The surface that this nanobody covers on its target, a DUF211 domain-containing protein from the TACK group of archaea, consists of a β-strand, a neighbouring helical stretch and the loop that joins them. All structures and binding changes described here are computed by a model, and none is measured.

The target has the sequence: MTMKKAKISLKFEADDKRITSTIFKSLSPDNVNIPKELSFNFKLSNNCVNLQVATENDLETLISTVREVLDNMGLCVQTIMVNNNNGKN

The starting nanobody has the sequence: QVQLQESGGGLVAAGGSLRLSCAASGNTDGVLTVGWYRQAPGKERELVASIEINGRTDYADSVKGRFTISRDNAKNTVYLAMASLKPEDTAVYYCAAGPVYSYNGPPLPEEDYDYWGQGTQVTVSS

Co-folded model of the target and the binder:
Amino acid sequence: MTMKKAKISLKFEADDKRITSTIFKSLSPDNVNIPKELSFNFKLSNNCVNLQVATENDLETLISTVREVLDNMGLCVQTIMVNNNNGKN
Amino acid sequence: QVQLQESGGGLVAAGGSLRLSCAASGNTDGVLTVGWYRQAPGKERELVASIEINGRTDYADSVKGRFTISRDNAKNTVYLAMASLKPEDTAVYYCAAGPVYSYNGPPLPEEDYDYWGQGTQVTVSS
Repeated sequence: MTMKKAKISLKFEADDKRITSTIFKSLSPDNVNIPKELSFNFKLSNNCVNLQVATENDLETLISTVREVLDNMGLCVQTIMVNNNNGKN
Repeated sequence: QVQLQESGGGLVAAGGSLRLSCAASGNTDGVLTVGWYRQAPGKERELVASIEINGRTDYADSVKGRFTISRDNAKNTVYLAMASLKPEDTAVYYCAAGPVYSYNGPPLPEEDYDYWGQGTQVTVSS
């Protein structure tokens, strides 16, 4: 009866510091809404964004929050890729 | 790189007040959280208070109600206002900063703070 915790860890790494910095800023505390049921650790280290999200008892909120984080990252990547997506066939 | 410079330490009588400042310079984009640590002689360094870029604060139980951390983002400076000082508050106070953030979790480990000041002495006399 002690299996009630779950954690998802995300690591985003890129060679270009501008990409990593943009992703980091998009996920900073002013840009995300963290549900009170979750604990959240967030760190930029070199070219690496590390995110840990955990719950004591609410897997659905954990999964939906991670989905929102990934959606935000996807939007940032699409913006970067649109600016660079000319000249390649 | 971020450079941190503490100021405001000194000698104060018990019951008195001091305000410490931590000025950040360099590439401050990565400064999400600033913490004040202190180390008394013969003791391990301990977190006193922390403040995040959005203004959320946390305090050690031993200083709640006496110490206030605040942040002036325009000056890239974090303050620690210390009131009702006790001889037990005597320590070297260090400012630490990093591109780290924690919500509803345990306090950030000391290892997550990438940048450290050189420290400022606070001495509280009887």

Residues are numbered sequentially along each chain, without an antibody numbering scheme. In the starting complex, binder CDR3 runs along the target strand, with P99, Y101 and Y103 making backbone hydrogen bonds to target L44, F42 and F40, respectively. Between them, binder V100 lies against target K43, and binder S102 hydrogen-bonds to target N41. Binder N104 reaches the backbone of the target loop, and L32 in CDR1 rests on target F24 and F42. Salt bridges link binder D29 to target K25 and binder D112 to target K43. Each design is built on the best sequence so far, called the current lead, and every mutation is in the binder.

Predicted affinity after Y101P stands below that of the starting nanobody. The tyrosine lies against target P29, F40 and F42 and pairs with the F42 backbone, whereas the proline variant cannot be placed on the target with confidence. Proline has neither an aromatic ring nor an amide hydrogen, so it probably harms both packing and strand pairing.

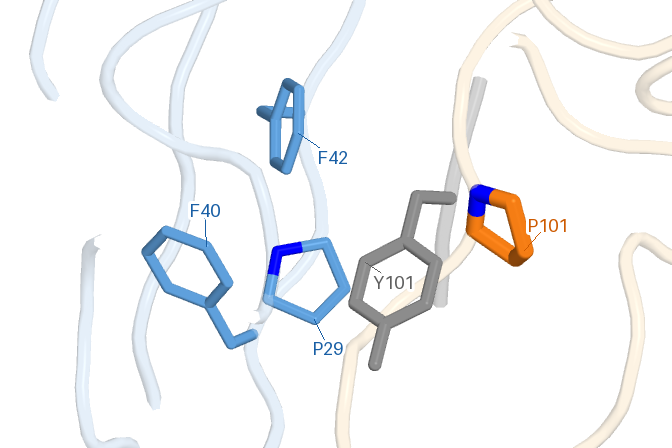
Y101P is shown with target P29, F40 and F42, with the old side chain gray, the new one orange and target residues blue. In every panel, a dashed line is a polar contact in that particular model; some don't hold up in repeat predictions, and the text doesn't count them.

In terms of predicted binding, G30R makes the nanobody superior to the current lead. The CDR1 glycine has no stable contact, while arginine reaches target L44, and binder Y101 gains a contact with target I34. The long aliphatic stem of arginine can cover a hydrophobic side chain while leaving its charge in solvent, which may explain the gain. G30R is carried forward.

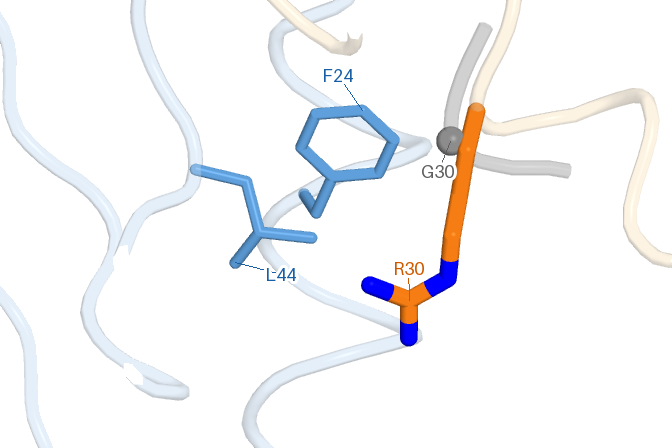
G30R is shown with target F24 and L44.

The D112E mutant is expected to bind the target far less avidly than the current lead. The CDR3 aspartate lies against target K43 and forms a salt bridge with it, but with glutamate no reliable binding arrangement emerges. Since the charge is unchanged, the extra methylene is the likely problem, either at this contact or in the shape of CDR3.

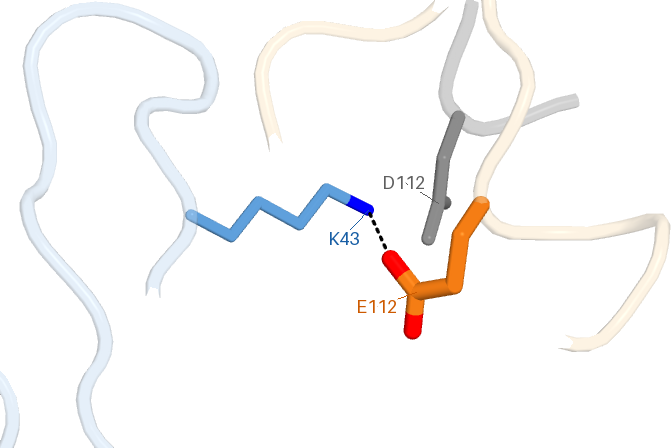
D112E is shown with target K43.

The sequence containing P99I is predicted to bind the target more loosely. Isoleucine preserves the contacts of the CDR3 proline with target F24 and L44, including the backbone hydrogen bond to L44. The losses appear elsewhere, as binder D29 gives up its salt bridge to target K25 and binder Y101 leaves target I34. A β-branched residue here may shift how the loops sit, and the mutation is dropped.

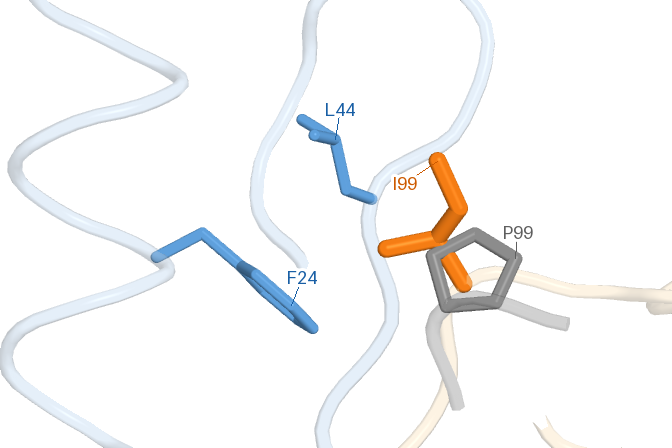
P99I is shown with target F24 and L44.

L108P, applied to the current lead, yields a tighter binder in the model. This CDR3 leucine only grazes target N41, and proline makes no lasting contact, so the effect is probably indirect, perhaps a stiffening of the loop. Binder N54 now meets target P29, binder Y101 hydrogen-bonds to the backbone of target L27, and binder S102 settles against target N41. In exchange, binder D29 loses its salt bridge to target K25, Y101 its contact with target I34, and N104 its hydrogen bond to target K36. The first two losses also accompany P99I, so they are unlikely to be the whole explanation for that result. L108P is retained.

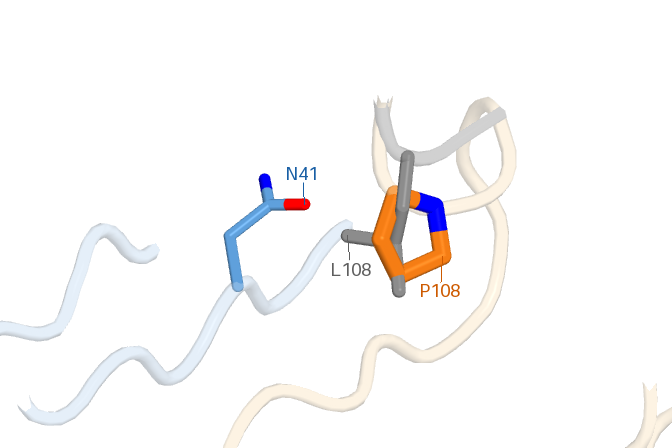
L108P is shown with target N41.

Computed affinity after P99R/V100T/Y103I stands above that of the current lead. All three positions lie in the CDR3 segment that follows the target strand. Arginine keeps the packing and backbone bond with target L44. Threonine still rests on target K43, as valine does, and adds a hydrogen bond to the backbone of target F42. Isoleucine lacks the tyrosine's contact with target V32 but keeps those with I34 and F40, along with the F40 backbone pairing. Elsewhere, binder R30 gains a hydrogen bond to target S21, and binder S102 exchanges packing against target N41 for a hydrogen bond. Threonine is a plausible contributor because it offers a hydroxyl in a valine-like shape, but the three effects cannot be separated. All three mutations are carried forward.

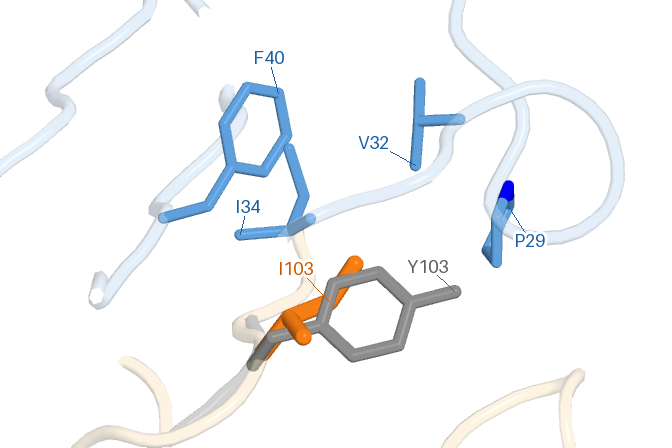
Y103I is shown with target P29, V32, I34 and F40.

In terms of predicted binding, S102R leaves the nanobody about on par with the current lead. Arginine keeps the hydrogen bond that serine makes to target N41 and also lies against that residue. This CDR3 position therefore seems to have room for a long polar side chain, although the added contact brings no clear benefit. Serine stays.

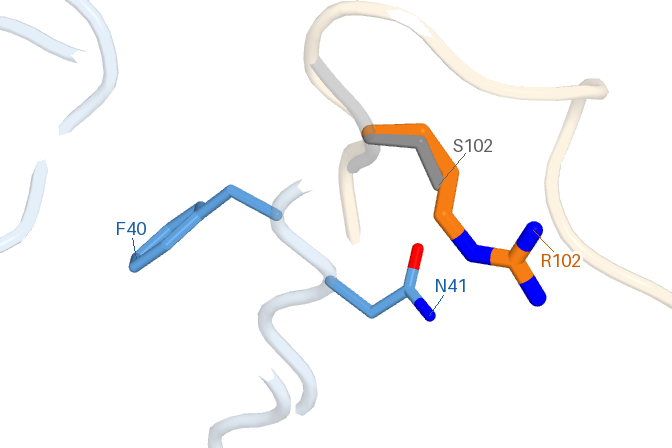
S102R is shown with target F40 and N41.

The E52Q/P106G mutant is expected to bind the target more avidly than the current lead. Neither position 52 in CDR2 nor position 106 in CDR3 touches the target consistently, before or after mutation, so the contacts do not explain the result. Removing a negative charge or freeing the loop backbone could each contribute. Both mutations are kept.

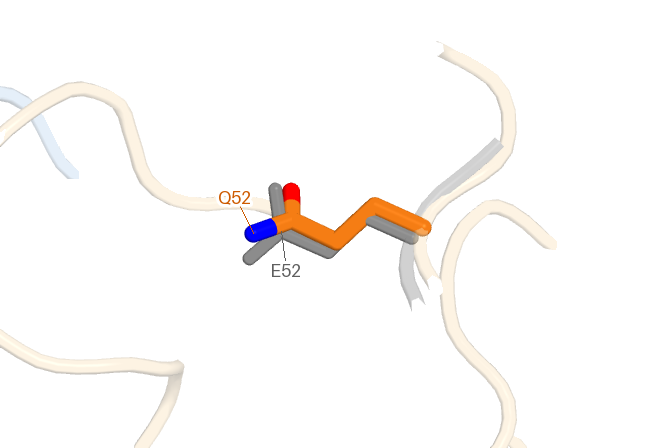
E52Q is shown with no target residue near enough to draw.

The sequence containing E111R is predicted to bind with essentially unchanged tightness. Glutamate and arginine at this CDR3 position both only brush target K43. That a charge reversal matters so little suggests that the side chain is largely solvated and interacts weakly with the lysine. The current lead keeps its glutamate.

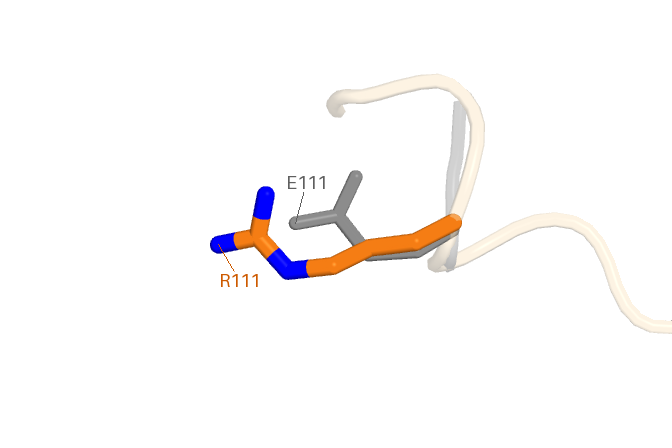
E111R is shown with no target residue near enough to draw.

L32I, applied to the current lead, yields a much looser binder in the model. The CDR1 leucine touches both target F24 and F42, whereas isoleucine reaches only F24. Binder R30 also loses its contact with target F24, and binder I53 its contact with target P29, although binder Y101 gains a backbone hydrogen bond to target N41. The two isomers are similarly hydrophobic, so shape is the likely cause: leucine branches farther from the backbone and appears better able to span the two rings.

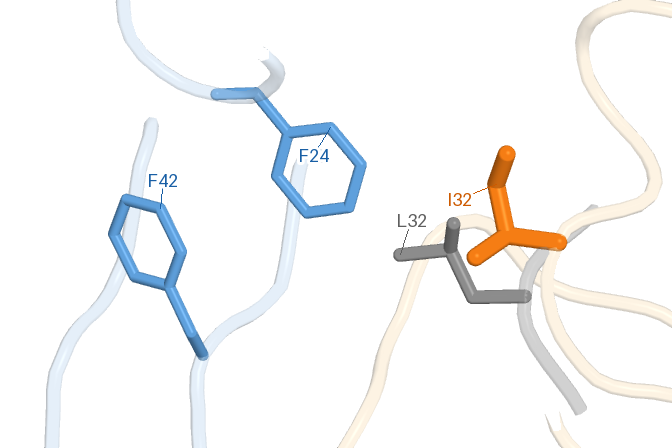
L32I is shown with target F24 and F42.

Predicted affinity after R30H/Y101W/S102F stands far below that of the current lead. Histidine keeps the contact with target L44 but touches K25 in place of F24. Tryptophan preserves the tyrosine's hydrogen bonds and its packing against target L27, S28, P29, F40 and F42, and extends to V32. Phenylalanine lies against target N41 without the hydrogen bond that serine provides. Farther along CDR3, I103 stops packing against target F40, while N104 moves a hydrogen bond from the backbone of target P35 to that of K36 and meets target S39. The larger rings may displace the end of the paired segment, and the lost bond to N41 may also matter, but no single mutation can be blamed.

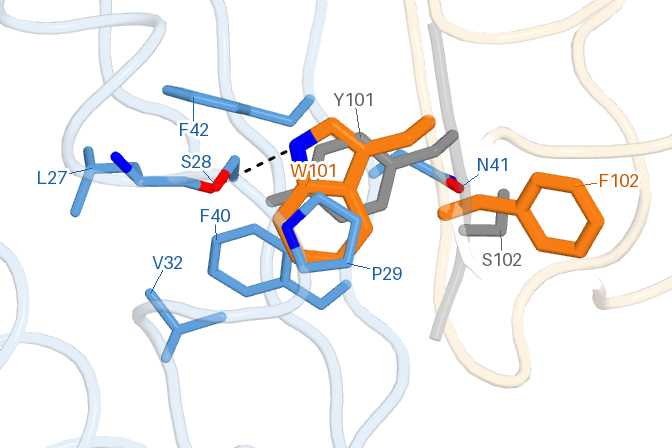
Y101W and S102F are shown with target L27, S28, P29, V32, F40, N41 and F42.

In terms of predicted binding, L32I/R99V/Y101M makes the nanobody far inferior to the current lead. The model finds no dependable placement, so the new contacts are unknown. In the current lead, these positions hold target F24 and F42, target L44, and the surface between target P29 and F40, respectively. L32I is already very costly alone. Valine repeats the β-branching of P99I, and methionine lacks the ring and hydroxyl of tyrosine, so either could add to the damage.

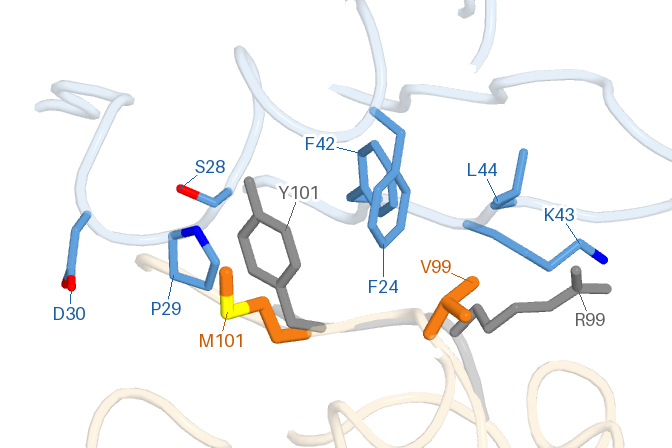
Y101M and R99V, laid onto the earlier design's pose, are shown with target F24, S28, P29, D30, F42, K43 and L44.

The N54Y/Y101D/I103L mutant is expected to bind far less avidly than the current lead, and its position on the target is again uncertain. The mutations replace the CDR2 asparagine that touches target P29, the central tyrosine, and the isoleucine that covers target I34 and F40. Aspartate is the most obvious suspect, since it would put a short, charged group against a largely nonpolar surface, although this design does not isolate it.

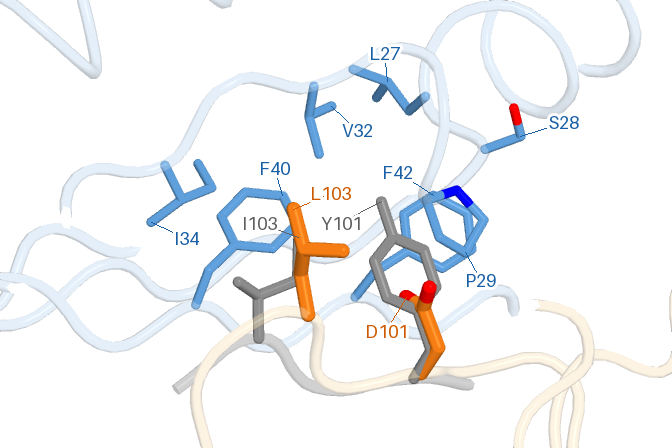
Y101D and I103L, laid onto the earlier design's pose, are shown with target L27, S28, P29, V32, I34, F40 and F42.

The sequence containing R99Y/Y101M/I103M is predicted to bind much more loosely. It changes the residues whose backbones pair with target L44, F42 and F40, and no trustworthy complex results. The new residues could in principle make the same backbone bonds, which suggests that pairing also depends on side-chain fit. Flexible methionines may anchor the segment less well than tyrosine and isoleucine do, but their effects cannot be separated from that of R99Y.

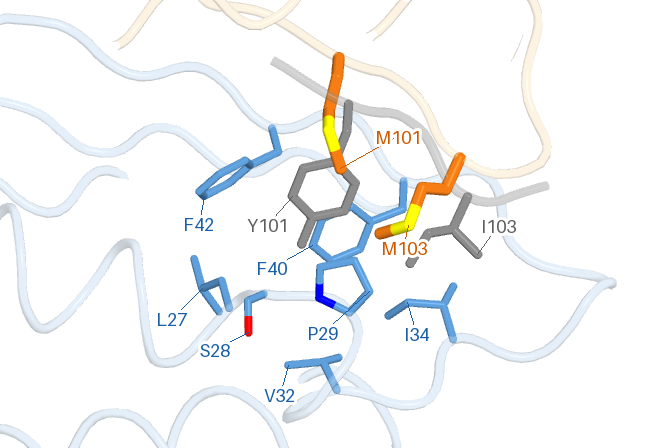
Y101M and I103M are shown with target L27, S28, P29, V32, I34, F40 and F42.

T100E, applied to the current lead, yields a far looser binder in the model. Glutamate retains the contact with target K43, adds packing against N41 and F42, and hydrogen-bonds to N41, but it loses the threonine's bond to the F42 backbone. Despite the nearby lysine, no salt bridge appears. The added contacts probably fail to repay the lost bond and the cost of partly burying a carboxylate.

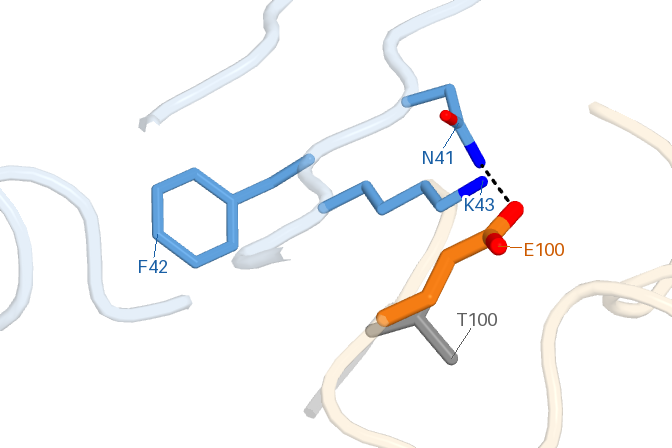
T100E is shown with target N41, F42 and K43.

Computed affinity after S102L stands far below that of the current lead. Leucine touches target N41, but its side chain cannot hydrogen-bond to it. Serine and arginine both make that bond and fare alike, whereas leucine and phenylalanine both lack it and occur in much poorer designs, the latter alongside other mutations. Hydrogen bonding thus appears to matter more than size at this position, and serine is retained.

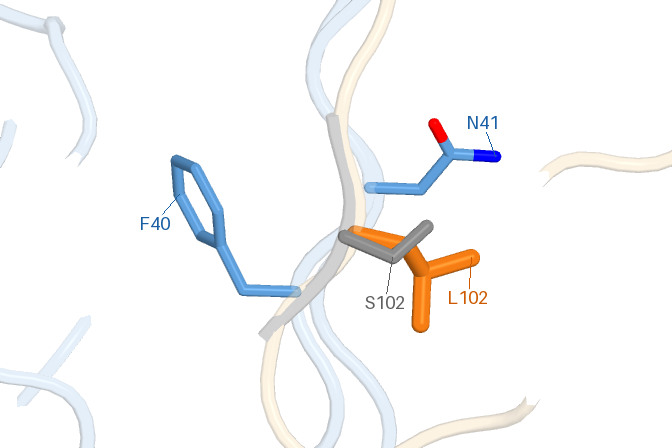
S102L is shown with target F40 and N41.

The best design overall is the lead established by E52Q/P106G, which carries G30R/E52Q/P99R/V100T/Y103I/P106G/L108P. It is predicted to bind far better than the starting nanobody, and its interface is modelled with confidence.

Its sequence is: QVQLQESGGGLVAAGGSLRLSCAASGNTDRVLTVGWYRQAPGKERELVASIQINGRTDYADSVKGRFTISRDNAKNTVYLAMASLKPEDTAVYYCAAGRTYSINGGPPPEEDYDYWGQGTQVTVSS

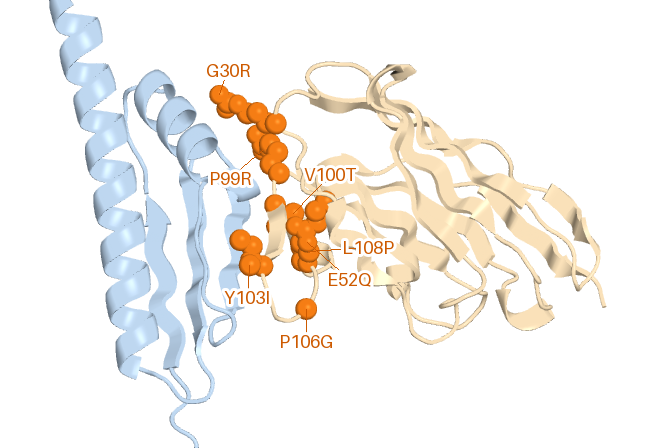
The whole final complex is shown with the target pale blue, the binder pale orange and the side chains that differ from the start as orange spheres.

Against this target, the predictions favor a CDR3 whose positions 99, 101 and 103 pair with the backbone of target L44, F42 and F40. Tyrosine is preferred at 101, where it spans the target's helical stretch and strand and hydrogen-bonds to the L27 backbone. Arginine at 99 and isoleucine at 103 supply aliphatic packing on either side, although their benefit is seen only together with threonine at 100. The intervening positions favor polar side chains, with threonine at 100 bonding to the target F42 backbone and serine or arginine at 102 bonding to target N41. Around this core, the model prefers leucine at binder position 32 across target F24 and F42, arginine at 30 over target F24 and L44, and aspartate at 112 beside target N41 and K43. Changes away from the contact surface, such as proline at 108, can also help.

The predictions disfavor proline at 101, glutamate at 100, isoleucine at 99 and a nonpolar side chain at 102, and every combination that replaces Y101 fares poorly. They also argue against assuming that a conservative mutation is safe, since L32I and D112E preserve chemical character yet each causes a large loss of predicted binding.